# An antibody interface with a bacterial 4Fe-4S ferredoxin

## The starting design

The starting design was an antibody Fv that sat across helices and loops of a bacterial 4Fe-4S ferredoxin, the delta subunit of 2-oxoglutarate ferredoxin oxidoreductase. All structures were computed models, and all binding outcomes were predicted from them rather than measured.

Target sequence: MKGTAAQATGRIEIDFERCKACELCVPACPKTCIEMGKGINRQGYAAAVFARPGDCTGCAICAEFCPDVCIRVWR

Starting design: VH: QVQLVQSGAEVKKPGSSVKVSCKASGYTSIIDVFSWVRQAPGQGLEWMGRIIIYRGYTNYAQKFQGRVTITADKSTSTAYMELSSLRSEDTAVYYCARPDYGRHYYFTFDYWGQGTTVTVSS VL: QSVLTQPPSASGTPGQRVTISCSGSSSNIGVGDLNWYQQLPGTAPKLLIYDNNKRPRGVPDRFSGSKSGTSASLAISGLQSEDEADYYCAARDNSLRVTVFGGGIKLTVL

Co-folded model of the target and the binder:
């Protein structure tokens, strides 16, 4: 017996244009999947990016922290 | 309902360090954010830095980079600001401040501590 | 060093409308949300306006904020003697990832 459950790879989508670069989601991710990016959205903010998608578990903590409701979570 | 209570006044010599505490009471959150703002006598407000208590994520104003360290103890909802290599120009009132989390806007200073006077003199 | 520019002082008489200004740049006022703080002598600052033009609970509607381009204004209608204070604008600077303040403006009620 393998001793582990199969774990679905999680994924998030960050709404690039709604993000106001508050940075709360960065420490929220236990797998450090999120960084502040270099791309500038139409509001002028350097929005957060899903930098390490392979490590995401779909826990949704980042979405809970986002005050602008920018993050959708898929599991 | 949130109250921020800071540690008492300090008198320091040049070249030393000071560590000011700020304890929040009332509603607390895992996403607590504390900012530190100082005001020299007769001068304006000057932002020093902030901490997101969750995992100790900090940002500092360039002027204080290398001299300021902001930390927190999330079990006690207490933030700390340590300023090293003190000079006479660091004489100021030091405030902690934080947002009201019900507004979903984390760049406001809705609640302020009473201020801590730090005097740097020989 | 204030990043946002405010005139050093303003004055008015009771009942008048006074407007005080704050100037910044495309990296702060131009793209961010602007706040105003009132500081009575010997006290900590108090949030007066947030998100450009919103009032927290307990702030009278005679205080109003507005923003256009890289400039913002605080208007006080029906000026009262208790409005005599220092007023600071503040914004996030998106390029520096910090909060920046204006230098403050002393409002005198004559």
């Amino acid at each position: 017996m393998k001793g582990t459950a199969a774990q679905a790879t999680g994924r998030i989508e960050i709404d690039f244009e709604r993000c106001k670069a508050c940075e709360l989601c960065v420490p929220a991710c236990p797998k450090t999947c999120i960084e502040m990016g270099k791309g500038i959205n139409r509001q002028g903010y350097a929005a957060a990016v899903f930098a390490r998608p392979g490590d995401c578990t779909g826990c949704a903590i980042c979405a809970e922290f986002c005050p602008d409701v920018c993050i959708r979570v898929w599991r | 309902q949130v109250q921020l209570v800071q540690s008492g006044a300090e008198v320091k010599k040049p070249g030393s360090s000071v560590k000011v505490s700020c304890k929040a009471s009332g509603y607390t959150s895992i996403i607590d954010v504390f900012s530190w703002v100082r005001q020299a006598p007769g001068q304006g407000l000057e932002w020093m830095g902030r901490i997101i208590i969750y995992r100790g994520y900090t940002n500092y104003a360039q002027k204080f980079q290398g001299r300021v360290t902001i930390t927190a103890d999330k079990s006690t909802s207490t933030a700390y600001m340590e300023l090293s290599s003190l000079r006479s120009e660091d004489t100021a009132v030091y405030y902690c401040a934080r947002p009201d989390y019900g507004r979903h806007y984390y760049f406001t200073f809705d609640y302020w501590g009473q201020g801590t006077t730090v005097t740097v003199s020989s | 060093q204030s990043v946002l520019t405010q005139p050093p002082s303003a004055s008015g008489t009771p009942g008048q409308r006074v407007t005080i200004s704050c100037s910044g740049s495309s990296s702060n006022i131009g793209v961010g949300d602007l706040n105003w703080y009132q500081q009575l002598p010997g006290t900590a600052p108090k949030l007066l306006i947030y998100d450009n033009n919103k009032r927290p609970r307990g702030v009278p509607d005679r205080f109003s904020g507005s923003k256009s381009g890289t400039s913002a204004s605080l208007a006080i209608s029906g000026l009262q003697s208790e409005d005599e204070a220092d007023y600071y604008c503040a914004a996030r600077d998106n390029s520096l990832r910090v909060t920046v303040f204006g230098g403050g403006i002393k409002l005198t009620v004559l």

Residues were numbered sequentially along each chain, not by an antibody convention. Heavy-chain I30, I31, I52, Y54, R55 and Y57 covered a largely nonpolar target surface around L24, P27 and F65, while heavy-chain Y106 and F107 extended the footprint to target P67 and C22. Target E23 formed salt bridges with light-chain R92 and R97 and a hydrogen bond with heavy-chain Y57, and heavy-chain R50 bonded to the neighbouring C22 backbone. The light chain also reached target K20 and the loop from Q43 to Y45.

Each design was compared with the parent sequence, meaning the best one found up to that point.

## The helical surface and its polar border

The first design changed heavy-chain I to K at position 31, and predicted binding was improved. Isoleucine had rested against target F65. Lysine kept that contact and added a hydrogen bond to the target E64 backbone, probably because it combines a hydrocarbon stem with a polar tip. The mutation was carried forward.

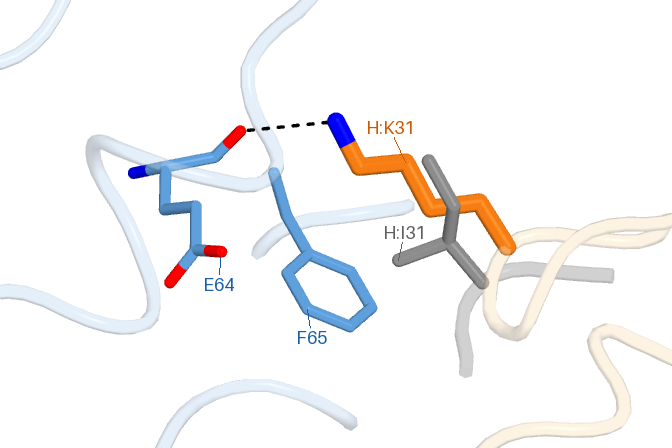
Heavy-chain I to K at position 31 beside target E64 and F65, with the old side chain gray, the new one orange and target residues blue. Dashes in these pictures mark polar contacts in a single prediction; a bond that most other predictions lack is treated as absent in the text.

Heavy-chain R to H at position 50, together with light-chain R to K at position 97, was expected to reduce affinity greatly. In the parent sequence, heavy-chain R50 bonded to the target C22 backbone, while light-chain R97 lay against target M36 and bonded to the G37 backbone. The variant could not be placed reliably, so its contacts were unknown. The replacements may have lacked arginine's reach and hydrogen-bonding geometry, but their effects could not be separated. Neither was kept.

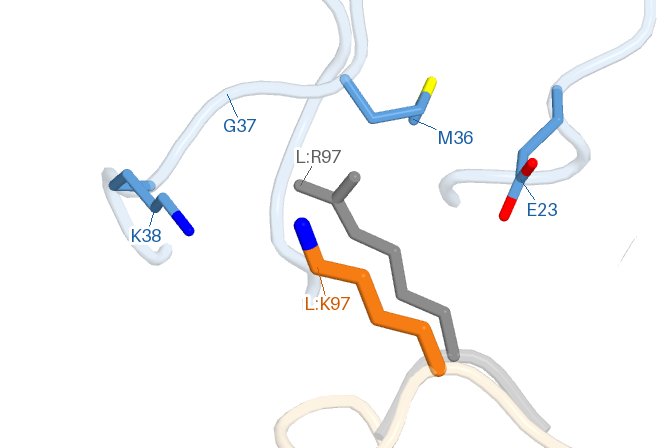
Light-chain R to K at position 97, laid onto the earlier design's pose, with target E23, M36, G37 and K38.

The next design paired heavy-chain R to W at position 55 with light-chain D to Y at position 33, and predicted binding was reduced. Arginine had touched target P27 and P30, whereas tryptophan lay against P27, A28, I61 and F65. Tyrosine met target Q43 and Y45, where aspartate had only grazed Y45. However, heavy-chain I52 and Y54 lost contact with target P27, and heavy-chain R50 lost its backbone bond. The added bulk apparently came at the expense of existing contacts, and the pair was dropped.

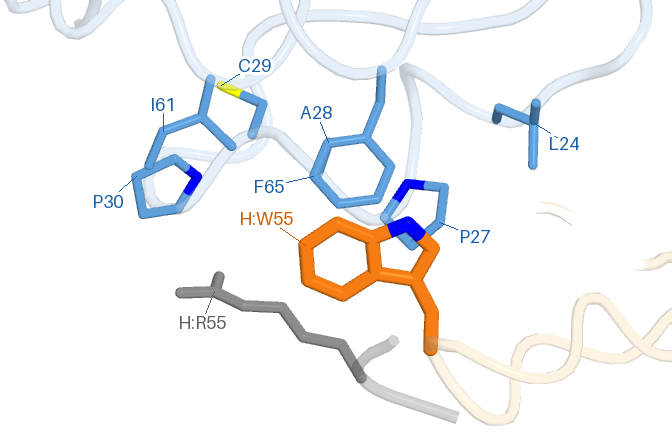
Heavy-chain R to W at position 55 among target residues including P27, A28, P30, I61 and F65.

## The heavy-chain CDR3 and the target loops

Predicted binding was improved by heavy-chain F to H at position 107 combined with light-chain D to M at position 33. Histidine exchanged phenylalanine's packing against target A21 and C22 for a hydrogen bond to the A21 backbone. Methionine settled against target G44 and Y45, a surface aspartate had scarcely reached. Nearby, heavy-chain H104 gained bonds to target K20 and D68, although heavy-chain Y57 lost its hold on target E23. A polar ring plausibly suited the exposed backbone, and a flexible nonpolar chain the tyrosine, but neither was tested alone. Both entered the parent sequence.

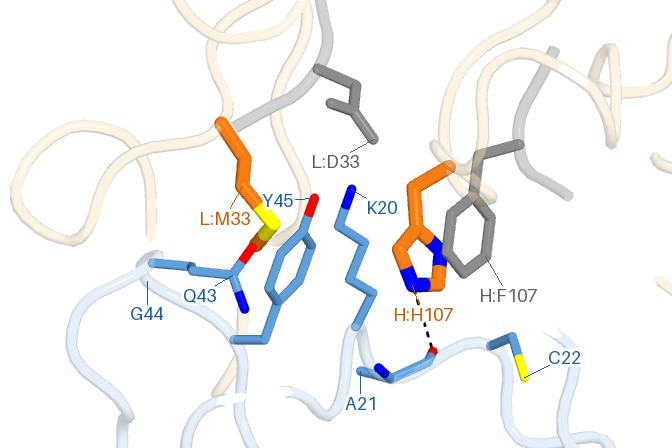
Heavy-chain F to H at position 107 and light-chain D to M at position 33, with target K20 to C22 and Q43 to Y45.

Changing heavy-chain Y to K at position 106 reduced predicted binding. Tyrosine had spanned target K20, C22, P67 and D68 and hydrogen-bonded to D68, while lysine retained only the C22 contact. No salt bridge to D68 appeared, suggesting that a positive charge was a poor substitute for the broad ring and its hydroxyl. Tyrosine stayed.

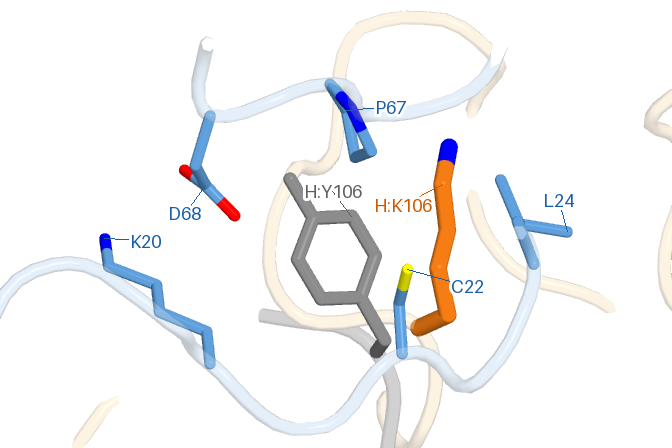
Heavy-chain Y to K at position 106 with target K20, C22, L24, P67 and D68.

With heavy-chain H to G at position 104, predicted binding was essentially unchanged. Histidine had bonded to target D68 and, through its own backbone, to target K20; glycine merely brushed K20. Those bonds may have contributed little, or the restored bond between heavy-chain Y57 and target E23 may have compensated. The parent sequence kept histidine.

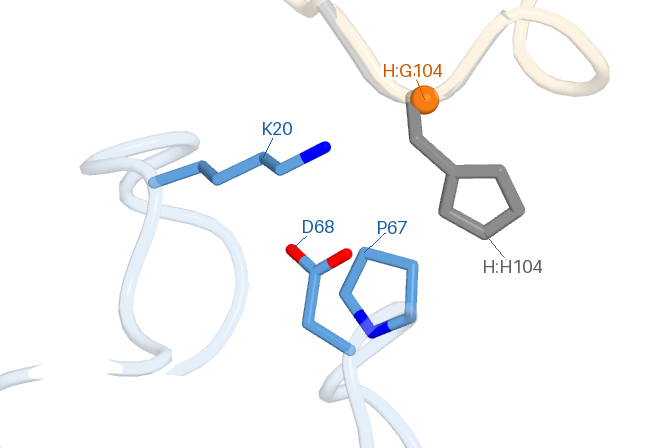
Heavy-chain H to G at position 104 near target K20, P67 and D68.

## The surface around target L24 and the flanking loops

Heavy-chain I to H at position 52 was expected to reduce affinity sharply. Isoleucine had fitted against target E23, L24 and P27, but histidine touched only P27. Heavy-chain K31, R50 and Y57 also lost contacts with target L24, C22 and V26, respectively. A flat, polar ring seemed ill suited to a site filled by a branched hydrocarbon, and the mutation was discarded.

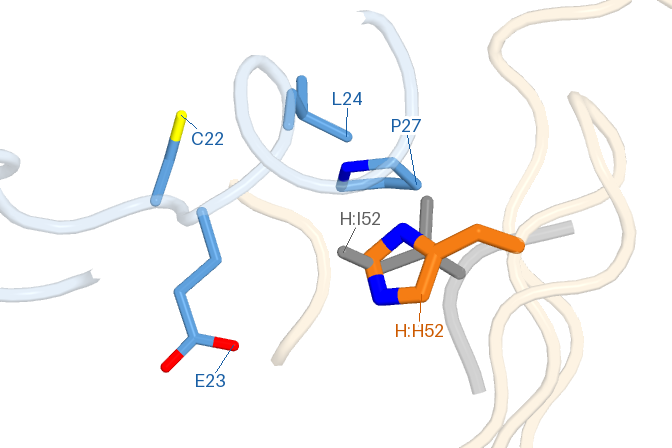
Heavy-chain I to H at position 52 with target C22, E23, L24 and P27.

A design carrying heavy-chain K to L at position 31 and light-chain R to H at position 97 had greatly reduced predicted binding. Leucine still met target F65 but lacked lysine's L24 contact and E64 backbone bond. Histidine made no lasting contact, where arginine had touched target M36 and formed a salt bridge with E23. Heavy-chain R50 and R55 also lost their bonds to the target backbone. Removing either long, basic side chain could have been responsible, and both were retained.

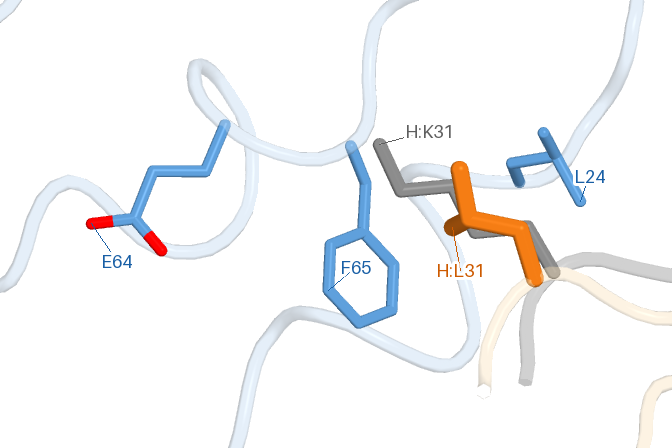
Heavy-chain K to L at position 31 beside target L24, E64 and F65.

When heavy-chain H to R at position 104 accompanied heavy-chain H to R at position 107, predicted binding was reduced. Residue 104 shifted from target K20 and D68 to P67, while residue 107 kept its bond to the target A21 backbone. Between them, heavy-chain Y106 lost its contact with target K20 and its bond to D68. The longer, charged side chains may have unsettled the loop, and the parent sequence stood.

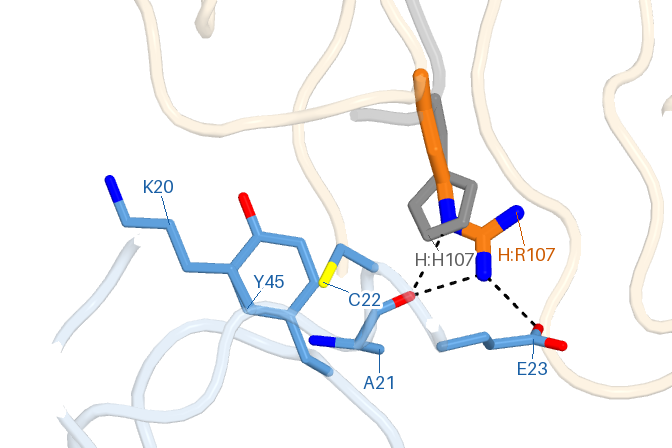
Heavy-chain H to R at position 107 with target K20 to E23 and Y45.

Heavy-chain K to Y at position 31 and heavy-chain R to Y at position 55 were together expected to reduce affinity severely. The lysine had touched target L24 and F65 and bonded to the E64 backbone; the arginine had touched target P30 and bonded to the P27 backbone. Rigid rings might not have reproduced these interactions, but the model gave no dependable arrangement in which to check this. Neither mutation was adopted.

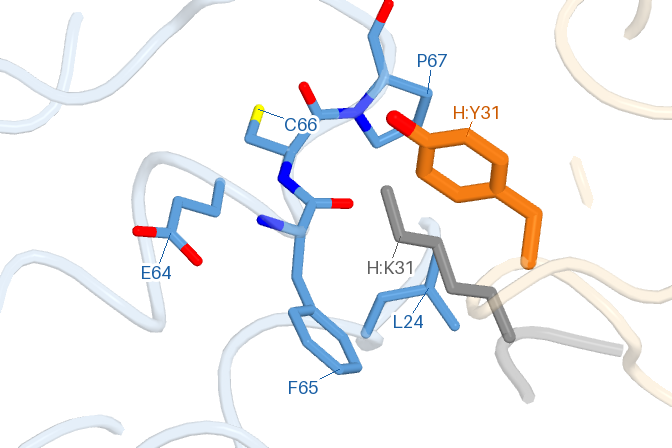
Heavy-chain K to Y at position 31, laid onto the earlier design's pose, with target L24 and E64 to P67.

Light-chain I to T at position 29 was expected to enhance affinity. Neither residue touched the target consistently, so direct contacts did not explain the gain. Elsewhere, heavy-chain Y57 regained its bond and packing with target E23, heavy-chain H104 moved from target K20 and D68 to P67, and heavy-chain Y106 left target K20. An indirect effect through the shape of the light-chain CDR1 was possible. This design became the parent sequence.

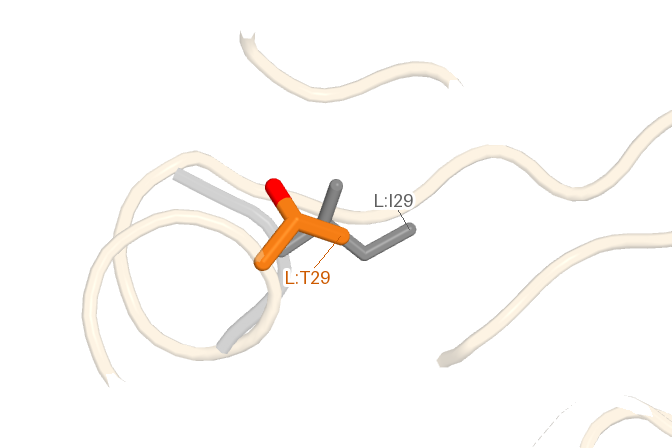
Light-chain I to T at position 29, with no target residue close enough to be drawn.

## The polar network around target E23 and Y45

Predicted binding was reduced by heavy-chain H to A at position 104 together with heavy-chain H to Y at position 107. Alanine gave up histidine's packing and backbone bond at target P67 and only skimmed D68. At position 107, histidine had bonded to the target K20 backbone and leaned on Y45; tyrosine instead lay against A21 and C22, bonding to the A21 backbone and to E23. Heavy-chain Y105 also lost its bond to target Y45. The new contacts apparently did not offset the losses, though neither mutation could be blamed alone. Both histidines remained.

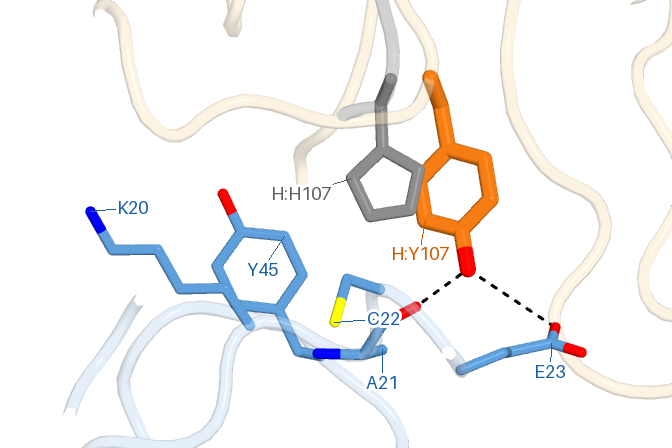
Heavy-chain H to Y at position 107 with target K20 to E23 and Y45.

The design with heavy-chain R to F at position 50 showed a large reduction in predicted binding. In this parent sequence, arginine formed a salt bridge with target E23, which phenylalanine hardly reached. The bond from heavy-chain Y105 to target Y45 also disappeared, and a new salt bridge between light-chain D51 and target K20 did not compensate. The site appeared to need a long, positively charged hydrogen-bond donor, and arginine was kept.

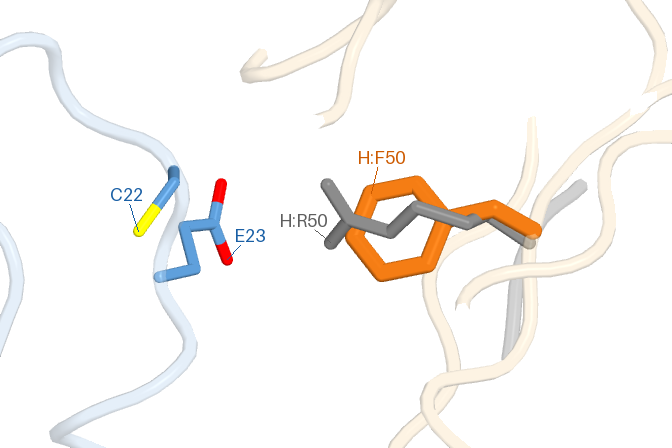
Heavy-chain R to F at position 50 beside target C22 and E23.

Combining heavy-chain V to N at position 33 with heavy-chain Y to R at position 57 greatly reduced predicted binding. Valine had lightly touched target L24, while tyrosine had covered target E23, V26 and P27 and hydrogen-bonded to E23. No trustworthy placement emerged for the variant. Added polarity near L24, loss of the ring or crowding of positive charges might each have contributed. The pair was set aside.

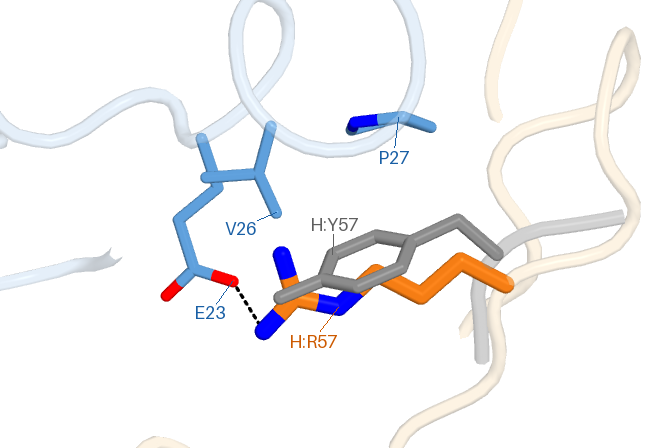
Heavy-chain Y to R at position 57 with target E23, V26 and P27.

Light-chain N to I at position 94 was expected to reduce affinity. Isoleucine preserved contact with target I40 and A46, but lost asparagine's packing against Y45 and its bonds to the G44 and A46 backbone. Heavy-chain Y105 also ceased to bond to target Y45. The loop's exposed backbone probably favored an amide over a hydrocarbon of similar size, and asparagine stayed.

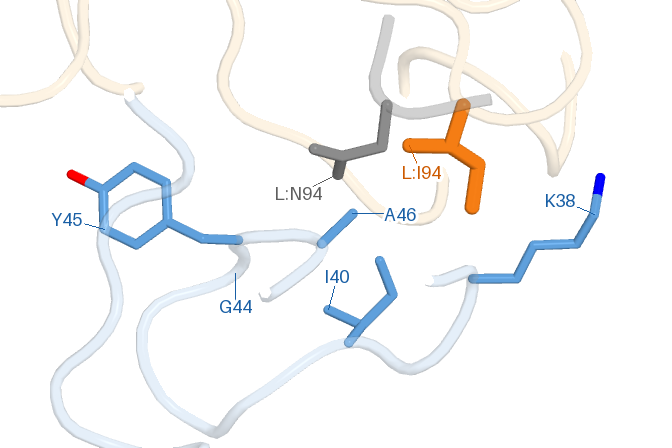
Light-chain N to I at position 94 with target K38, I40, G44, Y45 and A46.

## The interface as a whole

The best design carried heavy-chain I to K at position 31 and F to H at position 107, with light-chain I to T at position 29 and D to M at position 33. Its predicted binding was greatly improved over the start, and its interface was modelled with confidence.

Final design: VH: QVQLVQSGAEVKKPGSSVKVSCKASGYTSIKDVFSWVRQAPGQGLEWMGRIIIYRGYTNYAQKFQGRVTITADKSTSTAYMELSSLRSEDTAVYYCARPDYGRHYYHTFDYWGQGTTVTVSS VL: QSVLTQPPSASGTPGQRVTISCSGSSSNTGVGMLNWYQQLPGTAPKLLIYDNNKRPRGVPDRFSGSKSGTSASLAISGLQSEDEADYYCAARDNSLRVTVFGGGIKLTVL

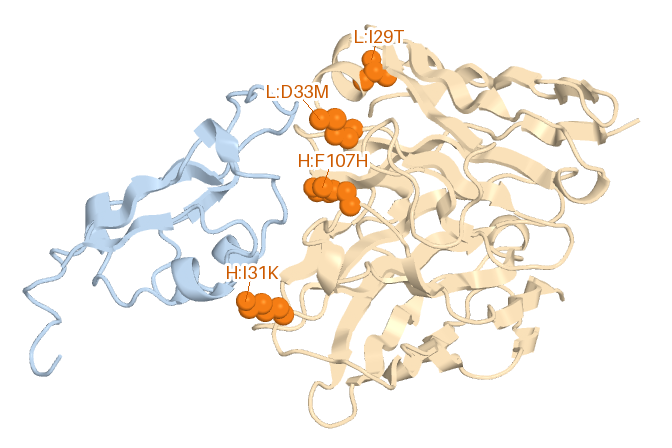
The whole final complex, with the target pale blue, the binder pale orange and side chains that differ from the start as orange spheres.

The predictions favored a binder that surrounded target E23 with charged and polar partners while closely covering the nonpolar surface at L24 and P27. Single mutations gave the clearest support to heavy-chain R50 for charge and reach, heavy-chain I52 for compact nonpolar packing, heavy-chain Y106 for a broad ring between target C22 and P67, and light-chain N94 for bonds to the target backbone. Heavy-chain K31 suited the edge at target E64 and F65, and light-chain T29 helped without steady contact.

Paired mutations gave less direct support to heavy-chain R55, Y57 and H107 and light-chain M33 and R97. Light-chain R92 also paired with target E23 but was never varied, while heavy-chain position 104 tolerated glycine in the one background tested.

The predictions disfavored replacing the arginines around target E23, putting a polar ring against L24 and P27, and trading backbone hydrogen bonds for nonpolar bulk. They favored side chains that added to the interface while leaving this central packing and charge pairing in place.